Engineer: Cys51 catches my eye on this target, the FeoA domain protein from Bacillota. What surrounds it?

Analyst: A greasy patch on the target's strands, with Ile41, Met53, Val58, Ile59 and Ala60. Around that sit charged residues, among them Arg26, Arg39, Arg56, Arg62 and Asp65, and a loop containing Pro44, Pro45, Asp48 and Pro49.

Target sequence: MNLAQIEPGQSAIVKGFTENSKIRRRLQDLGLISGTKVRCISRPPLKDPTCYMIRRAVIAIRYSDAKEIIVKEL
Starting binder sequence: QKEKKYETEAFFEKDGSLIVVFRAKEDNEESRKKLEKAANILVYFLQYLNKKKDKSSKKLIEKLLKFLQRYLNQ

Backbone model:
Amino acid sequence: MNLAQIEPGQSAIVKGFTENSKIRRRLQDLGLISGTKVRCISRPPLKDPTCYMIRRAVIAIRYSDAKEIIVKEL
Amino acid sequence: QKEKKYETEAFFEKDGSLIVVFRAKEDNEESRKKLEKAANILVYFLQYLNKKKDKSSKKLIEKLLKFLQRYLNQ
Repeated sequence: MNLAQIEPGQSAIVKGFTENSKIRRRLQDLGLISGTKVRCISRPPLKDPTCYMIRRAVIAIRYSDAKEIIVKEL
Repeated sequence: QKEKKYETEAFFEKDGSLIVVFRAKEDNEESRKKLEKAANILVYFLQYLNKKKDKSSKKLIEKLLKFLQRYLNQ
């Protein structure tokens, strides 16, 4: 499943990125790496952008980037 | 001089992606709540700007980010 499928309040573990990710390197540098727990905080009605929490950071990213992040739901 | 307890970064990617990061120096319940409040304000504002399709959105986003950084570190 992918990160964009996680609803507000739910958490998941990052497993990797698809080959279609255009900002993979940037996101990995920011801490979105395999094994990292991520929680969906807020998703506006149009689903774009969405906010996610990782430890001490909040990252706002758009739907098209979040759908390329492979996760396992907790 | 005030010690910064929160950092804000924004990455305007060439493909049109915007990545905003709010990061707390300490990981505790208070910092997490403050990050969540800032995240909600950001997401709501970004959704509003997407509806307006304003060509000057980058300048408005940068002004919002400066405001949120001051809010977080007050």

Engineer: How does the binder meet it, and how firm is the evidence?

Analyst: Binder strand 2, residues 17 to 24, runs along the target's Ala60, Val58 and Arg56, while helix 1 covers Cys51 and the proline loop. Every structure and every effect on binding here is a model's reasonable guess, not a measurement.

Engineer: The first trial works on helix 1: Arg32Glu, Glu36Arg and Val43Lys. Arg32 only grazes the target's Met53 and Arg55, Glu36 forms a salt bridge with Arg39, and Val43 packs against Pro44 and Cys51. Does this variant represent an improvement in binding to the target?

Analyst: No; predicted binding is neither better nor worse, so the parent sequence stands. Glu32 now pairs with the target's Arg39, while Arg36 sits near that same positive charge. Lys43 leaves Cys51 and rests on Ser42 and Pro44. Probably the relocated salt bridge offsets the new repulsion.

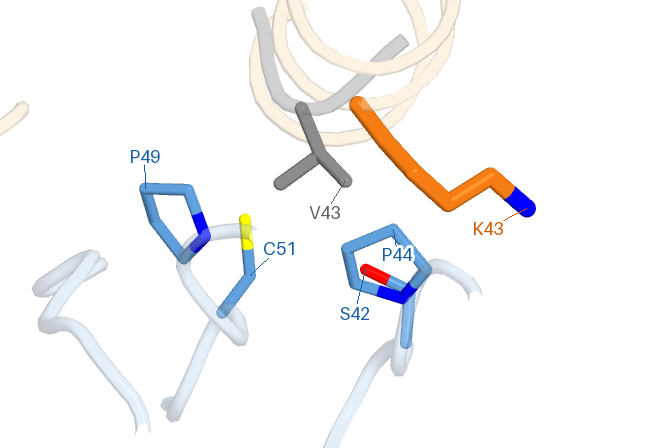
Val43Lys, old side chain gray and new one orange, with the target's Ser42, Pro44, Pro49 and Cys51 in blue. Throughout, dashed lines are the polar contacts of just the one model drawn; a bond that most other predictions lack is treated as absent in the text.

Engineer: Next, Ala39Leu alone, on helix 1. Ala39 packs against the target's Cys51. Would it be a gain or a loss for binding to the target?

Analyst: A loss, by the prediction, and the swap is dropped. Leu39 reaches more of the target, touching Cys51, Val58 and Ala60, but hydrogen bonds from the binder's Ser17, Asn40 and Gln47 disappear. The likely reason is size: the bulkier side chain seems to cost the fit around it.

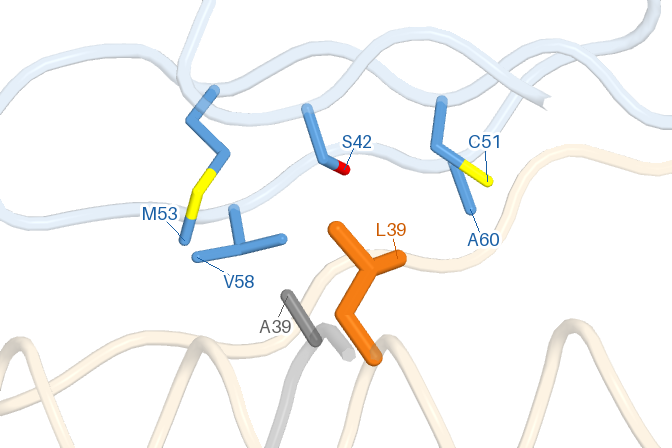
Ala39Leu, with the target's Ser42, Cys51, Met53, Val58 and Ala60 drawn.

Engineer: Now Leu18Val on strand 2, with Asn40His and Asn50Ile on helix 1. Leu18 brushes Ala60, Asn40 hydrogen-bonds to Ser42, and Asn50 lightly touches Asp48 and Pro49. Can this variant out-bind the running best?

Analyst: Yes, it is predicted to, and all three swaps join the parent sequence. His40 keeps the hydrogen bond to the target's Ser42 and packs on it too. Ile50 now packs on Asp48, Pro49 and Arg62, while Val18 still makes only light contact. The added packing may be what helps, though the trial can't say which swap matters.

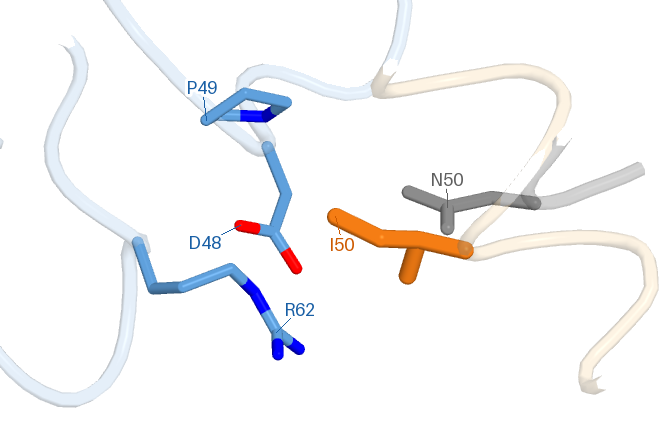
Asn50Ile, with the target's Asp48, Pro49 and Arg62 drawn.

Engineer: Leu46Gly, on helix 1, removes a side chain that packs on the target's Pro49. Is binding to the target preserved, improved, or reduced following it?

Analyst: Preserved, as modelled, but it isn't carried forward. Gly46 makes only faint contact with Pro49. Presumably that greasy contact contributes little here.

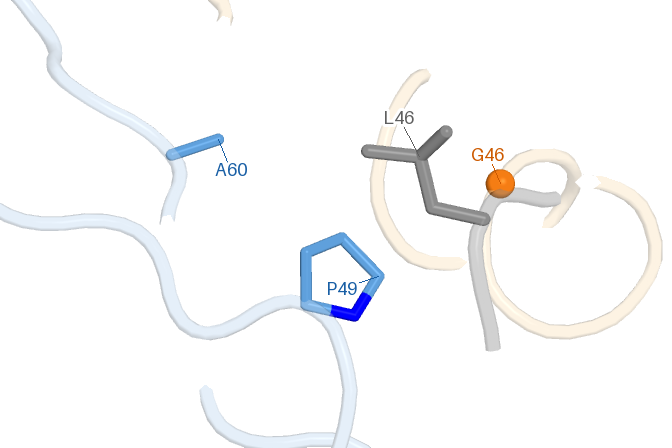
Leu46Gly, with the target's Pro49 and Ala60 drawn.

Engineer: Then Val20Pro on strand 2, Gln47Asn on helix 1 and Ser57Asn in a loop. Val20 shares backbone hydrogen bonds with Ala60, Gln47 packs on Pro44 and Leu46 and hydrogen-bonds to the backbone of Leu46, and Ser57 has no steady contact. Is the variant a stronger or weaker binder than the running best?

Analyst: Weaker, the model expects, so all three are set aside. Pro20 keeps the backbone pairing and adds packing on the target's Ala60. Asn47 keeps its packing but bonds to the backbone of Asp48 instead. Its shorter side chain may suit the loop less well, but the trial doesn't separate the swaps.

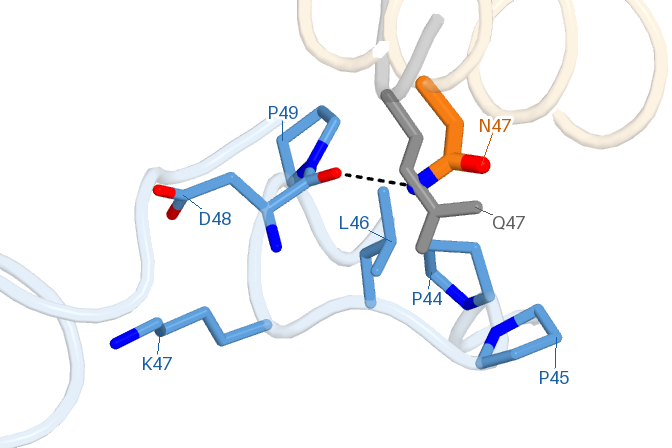
Gln47Asn, with the target's Pro44, Pro45, Leu46, Lys47, Asp48 and Pro49 drawn.

Engineer: Phe22Leu is a single swap on strand 2. Phe22 pairs backbone to backbone with the target's Val58. Does it represent an improvement in binding to the target?

Analyst: Yes, a large predicted improvement, and Leu22 enters the parent sequence. The backbone pairing stays, and Leu22 packs on the target's Val58. A smaller, flexible greasy side chain probably fits better beside that valine than a bulky aromatic ring.

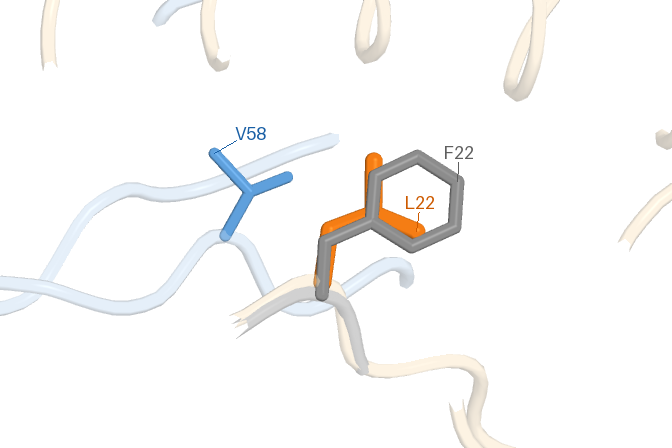
Phe22Leu, with the target's Val58 drawn.

Engineer: Val20Pro returns, this time alone. Val20 still pairs through its backbone with the target's Ala60. Would it be a gain or a loss for binding to the target?

Analyst: Neither one, by the prediction; Val20 stays. Pro20 holds the backbone pairing and packs on Ala60, but Ser17 loses its hydrogen bond to the target's Asp65. Those changes may roughly cancel.

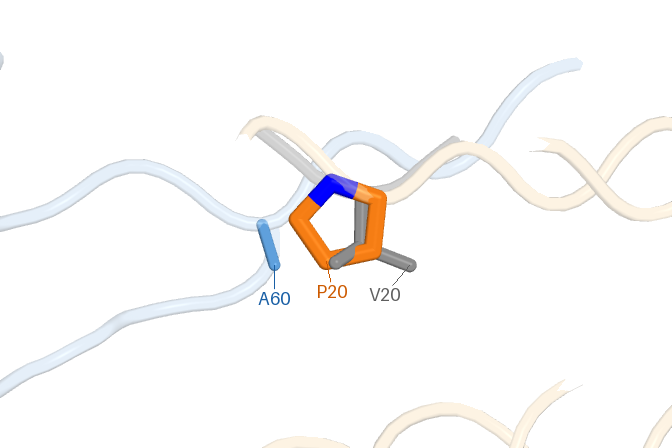
Val20Pro, with the target's Ala60 drawn.

Engineer: Four together: Val20Ile and Ala24Asp on strand 2, Asp27Tyr in the loop after it, and Leu46Pro on helix 1. Val20 and Ala24 pair through their backbones with Ala60 and Arg56, Asp27 forms a salt bridge with Arg55 and packs on Arg56, and Leu46 packs on Pro49. Can this variant out-bind the running best?

Analyst: No, it is predicted to fall far short, and none is kept. Both backbone pairings survive and Asp24 packs on the target's Arg56. Tyr27 still packs on Arg56 but gives up the salt bridge, and Pro46 loses steady contact. Proline inside a helix is a plausible culprit, since it tends to disrupt helices, but the swaps came together.

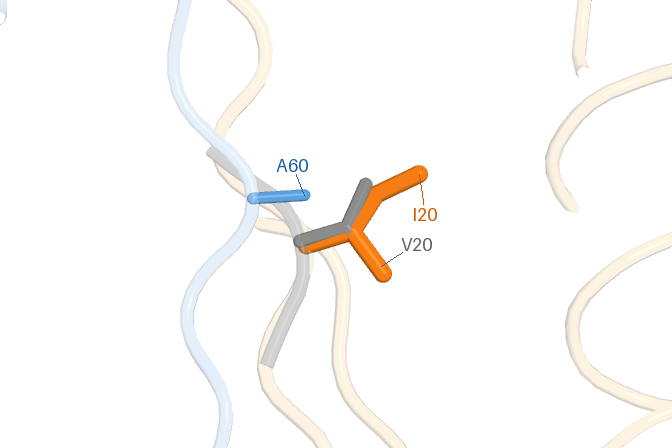
Val20Ile, with the target's Ala60 drawn.

Engineer: Lys55Tyr sits in the loop after helix 1, where Lys55 has no steady target contact. Is binding to the target preserved, improved, or reduced following it?

Analyst: Preserved, as computed, and Lys55 remains. Tyr55 packs on the target's Arg62, as an aromatic ring can against a long, charged side chain. Ser17's hydrogen bond to Asp65 is lost, which may offset that.

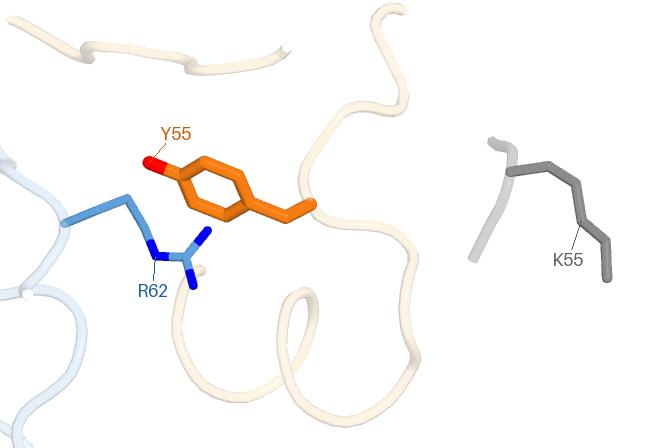
Lys55Tyr, the old binder laid onto the new pose, with the target's Arg62 drawn.

Engineer: Arg23Trp on strand 2, Lys25Arg in the loop beyond, and Ile50Met on helix 1. Arg23 packs on Ala57, Lys25 hydrogen-bonds through its backbone to Arg56, and Ile50 packs on Asp48, Pro49 and Arg62. Is the variant a stronger or weaker binder than the running best?

Analyst: Neither; the model puts it about on par, and the parent sequence is unchanged. Trp23 and Arg25 repeat the old contacts. Met50 keeps Pro49 and Arg62 but leaves Asp48. Methionine is also greasy, which probably explains why so much packing survives.

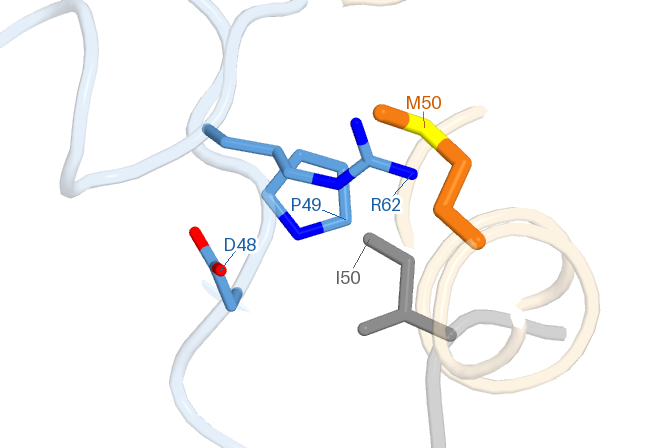
Ile50Met, with the target's Asp48, Pro49 and Arg62 drawn.

Engineer: Asp15Ala, in the loop before strand 2, replaces a residue that packs on the target's Lys22. Does it represent an improvement in binding to the target?

Analyst: No; predicted binding is neither better nor worse, and Asp15 stays. Ala15 barely reaches Lys22, while Val18 picks up packing on Arg62. The negative charge seems dispensable here.

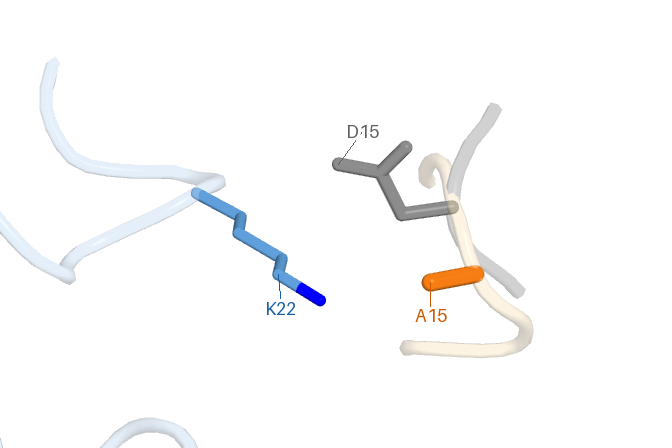
Asp15Ala, with the target's Lys22 drawn.

Engineer: Val20Pro again, with His40Thr, Gln47Asn and Ile50Asp on helix 1. Val20 pairs with Ala60, His40 hydrogen-bonds to Ser42, Gln47 packs on Pro44 and Leu46 and bonds to Leu46's backbone, and Ile50 packs on Asp48, Pro49 and Arg62. Would the set be a gain or a loss for binding to the target?

Analyst: A loss, by the prediction, so nothing carries over. Pro20 again packs on the target's Ala60, but Thr40 only grazes Ser42, Asn47 shifts its bond to Asp48's backbone, and Asp50 has no steady contact. Losing a greasy side chain at 50 probably hurts, though its share can't be isolated.

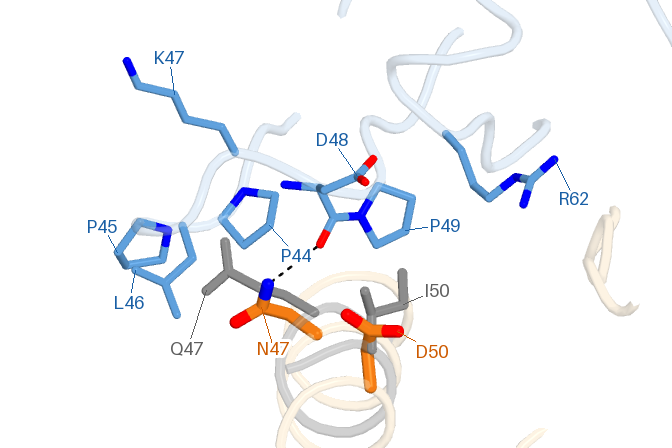
Gln47Asn and Ile50Asp, with the target's Pro44, Pro45, Leu46, Lys47, Asp48, Pro49 and Arg62 drawn.

Engineer: Asp15Ala, Leu22Phe, Leu42Arg and Leu46Tyr. Asp15 packs on Lys22, Leu22 pairs with and packs on Val58, Leu42 on helix 1 packs on Cys51 and Ala60, and Leu46 packs on Pro49. Can this variant out-bind the running best?

Analyst: No, it is expected to fall far short, and the parent sequence holds. Ala15 and Phe22 keep their listed contacts, but Arg42 and Tyr46 have none that are steady. A charged side chain suits the greasy Cys51 area poorly, and restoring Phe22 may add to the loss.

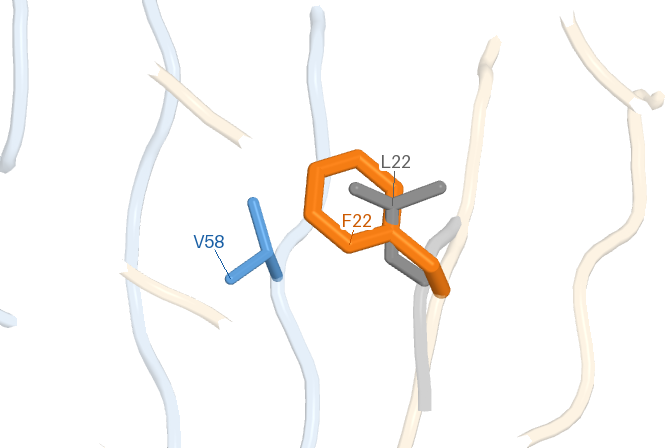
Leu22Phe, with the target's Val58 drawn.

Engineer: Val20Ile, His40Asn, Val43Ala and Ile50Asp. Val20 pairs with Ala60, His40 bonds to Ser42, Val43 packs on Ser42, Pro44, Pro49, Thr50 and Cys51, and Ile50 packs on Asp48, Pro49 and Arg62. Is binding to the target preserved, improved, or reduced?

Analyst: Reduced, and by a wide margin in the prediction; all four are rejected. Ile20 and Asn40 keep their hydrogen bonds, while Ala43 retains only Pro44. Asp50 gains a salt bridge with the target's Arg62 but sits near Asp48, whose like charge probably works against it.

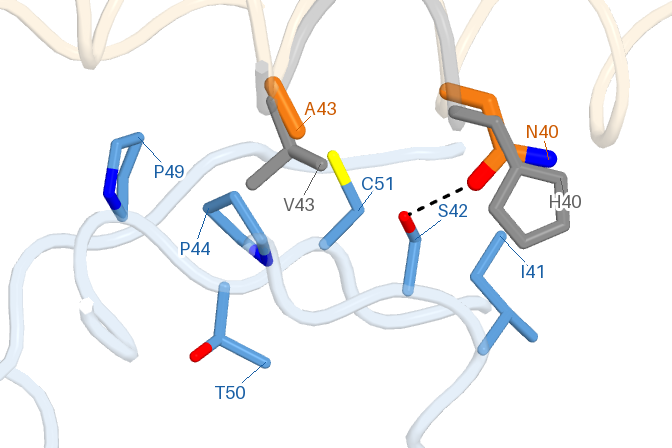
Val43Ala and His40Asn, with the target's Ile41, Ser42, Pro44, Pro49, Thr50 and Cys51 drawn.

Engineer: Asp15Ser, Val20Pro, Val43Ala and Lys55Tyr. Asp15 packs on Lys22, Val20 pairs with Ala60, Val43 packs on Ser42, Pro44, Pro49, Thr50 and Cys51, and Lys55 has no steady contact. Is the variant a stronger or weaker binder than the running best?

Analyst: Stronger, the model predicts, and all four swaps join the parent sequence. Ser15 still packs on the target's Lys22, Pro20 packs on Ala60, and Tyr55 packs on Arg62. Ala43 keeps only Pro44. The contacts don't settle why the set wins; Val20Pro and Lys55Tyr each looked neutral alone.

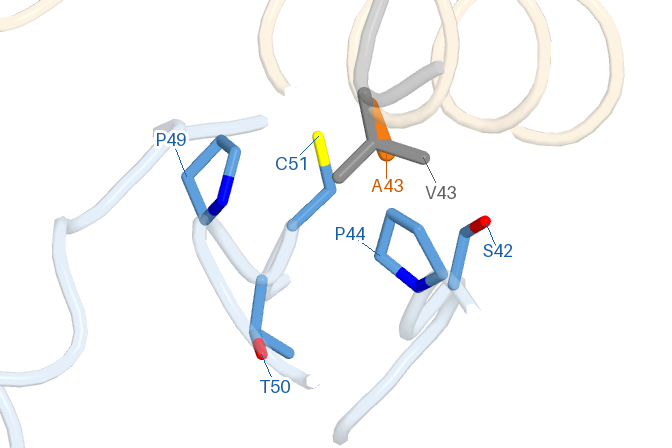
Val43Ala, with the target's Ser42, Pro44, Pro49, Thr50 and Cys51 drawn.

Engineer: Pro20Ile, His40Asn, Gln47Asn and Ile50Asn. Pro20 pairs with and packs on Ala60, His40 bonds to and packs on Ser42, Gln47 packs on Pro44 and Leu46 and bonds to the backbones of Leu46 and Asp48, and Ile50 packs on Asp48, Pro49 and Arg62. Does this variant represent an improvement in binding to the target?

Analyst: No, a large predicted regression, and the parent sequence stays. Ile20 keeps the pairing but not the packing, Asn40 barely meets Ser42, and Asn47 keeps only Pro44. Asn50 swaps its packing for a hydrogen bond to Asp48's backbone. Shorter, more polar side chains probably cover this loop less well.

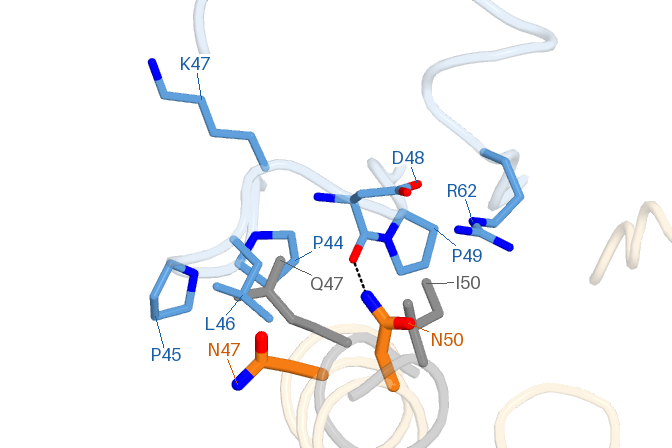
Gln47Asn and Ile50Asn, with the target's Pro44, Pro45, Leu46, Lys47, Asp48, Pro49 and Arg62 drawn.

Engineer: Val21Thr, Ala24Gly, Asp27Arg and Ala39Ile. Val21 packs on Leu30 and Ile59, Ala24 pairs with Arg56, Asp27 packs on Arg56, and Ala39 packs on Ile41, Cys51 and Val58. Would the set be a gain or a loss for binding to the target?

Analyst: A loss, and a large one by the prediction; none is kept. The model can't place this variant reliably on the target, so there are no new contacts to interpret. Arg27 would bring positive charge towards Arg56, one possible factor among four.

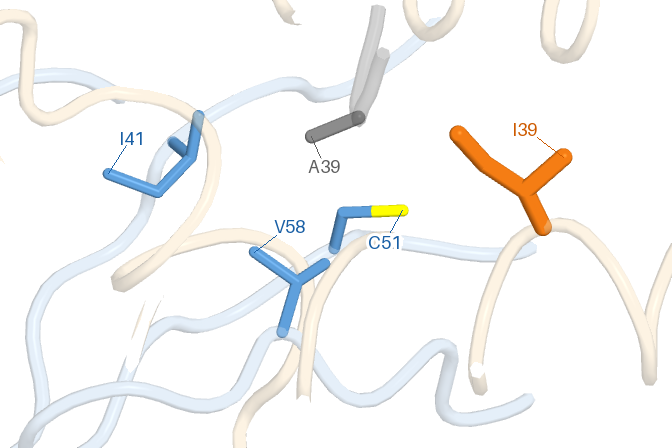
Ala39Ile, the variant laid onto the earlier design's pose, with the target's Ile41, Cys51 and Val58 drawn.

Engineer: Where does that leave the best design?

Analyst: It is the parent sequence from the Asp15Ser, Val20Pro, Val43Ala and Lys55Tyr trial, also carrying Leu18Val, Phe22Leu, Asn40His and Asn50Ile. It is predicted to bind far better than the start.

Final binder sequence: QKEKKYETEAFFEKSGSVIPVLRAKEDNEESRKKLEKAAHILAYFLQYLIKKKDYSSKKLIEKLLKFLQRYLNQ

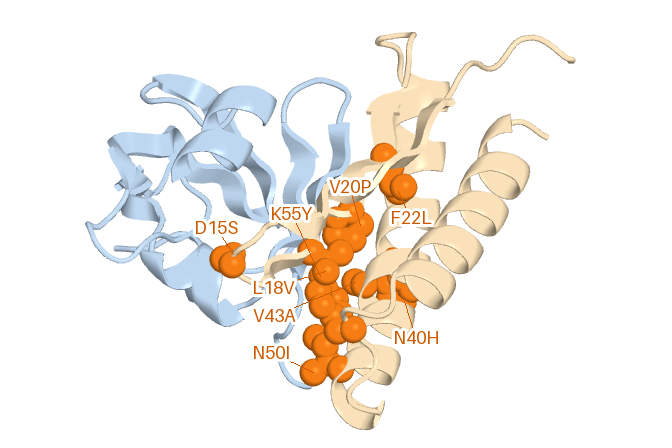
The whole final complex, target pale blue and binder pale orange, with the side chains that differ from the start as orange spheres.

Engineer: So what does this target want from a binder?

Analyst: The predictions favor a strand that pairs with Ala60, Val58 and Arg56, with leucine at 22 beside Val58; that is the clearest lesson, because Phe22Leu was tested alone. At 20, proline is tolerated alone and belongs to the best design, while isoleucine appears only in sets that fare far worse.

On the helix, keep 39 small: leucine loses on its own, and isoleucine sits in a failed set. Keep 42 greasy against Cys51 and Ala60, and 50 greasy against Pro49 and Arg62; aspartate or asparagine at 50 appears only in losing sets. Histidine at 40 and glutamine at 47 look worth keeping for Ser42 and the proline loop, though their replacements were never tested alone. Glu36 pairs with Arg39, but that charge pattern can be rearranged without a predicted cost.

Positions 15 and 55 are forgiving. Position 46 tolerates glycine, but proline and tyrosine there appear only in sets that do far worse. Avoid bulk at 39 and charge facing Cys51, and treat any lesson drawn from combined swaps as provisional.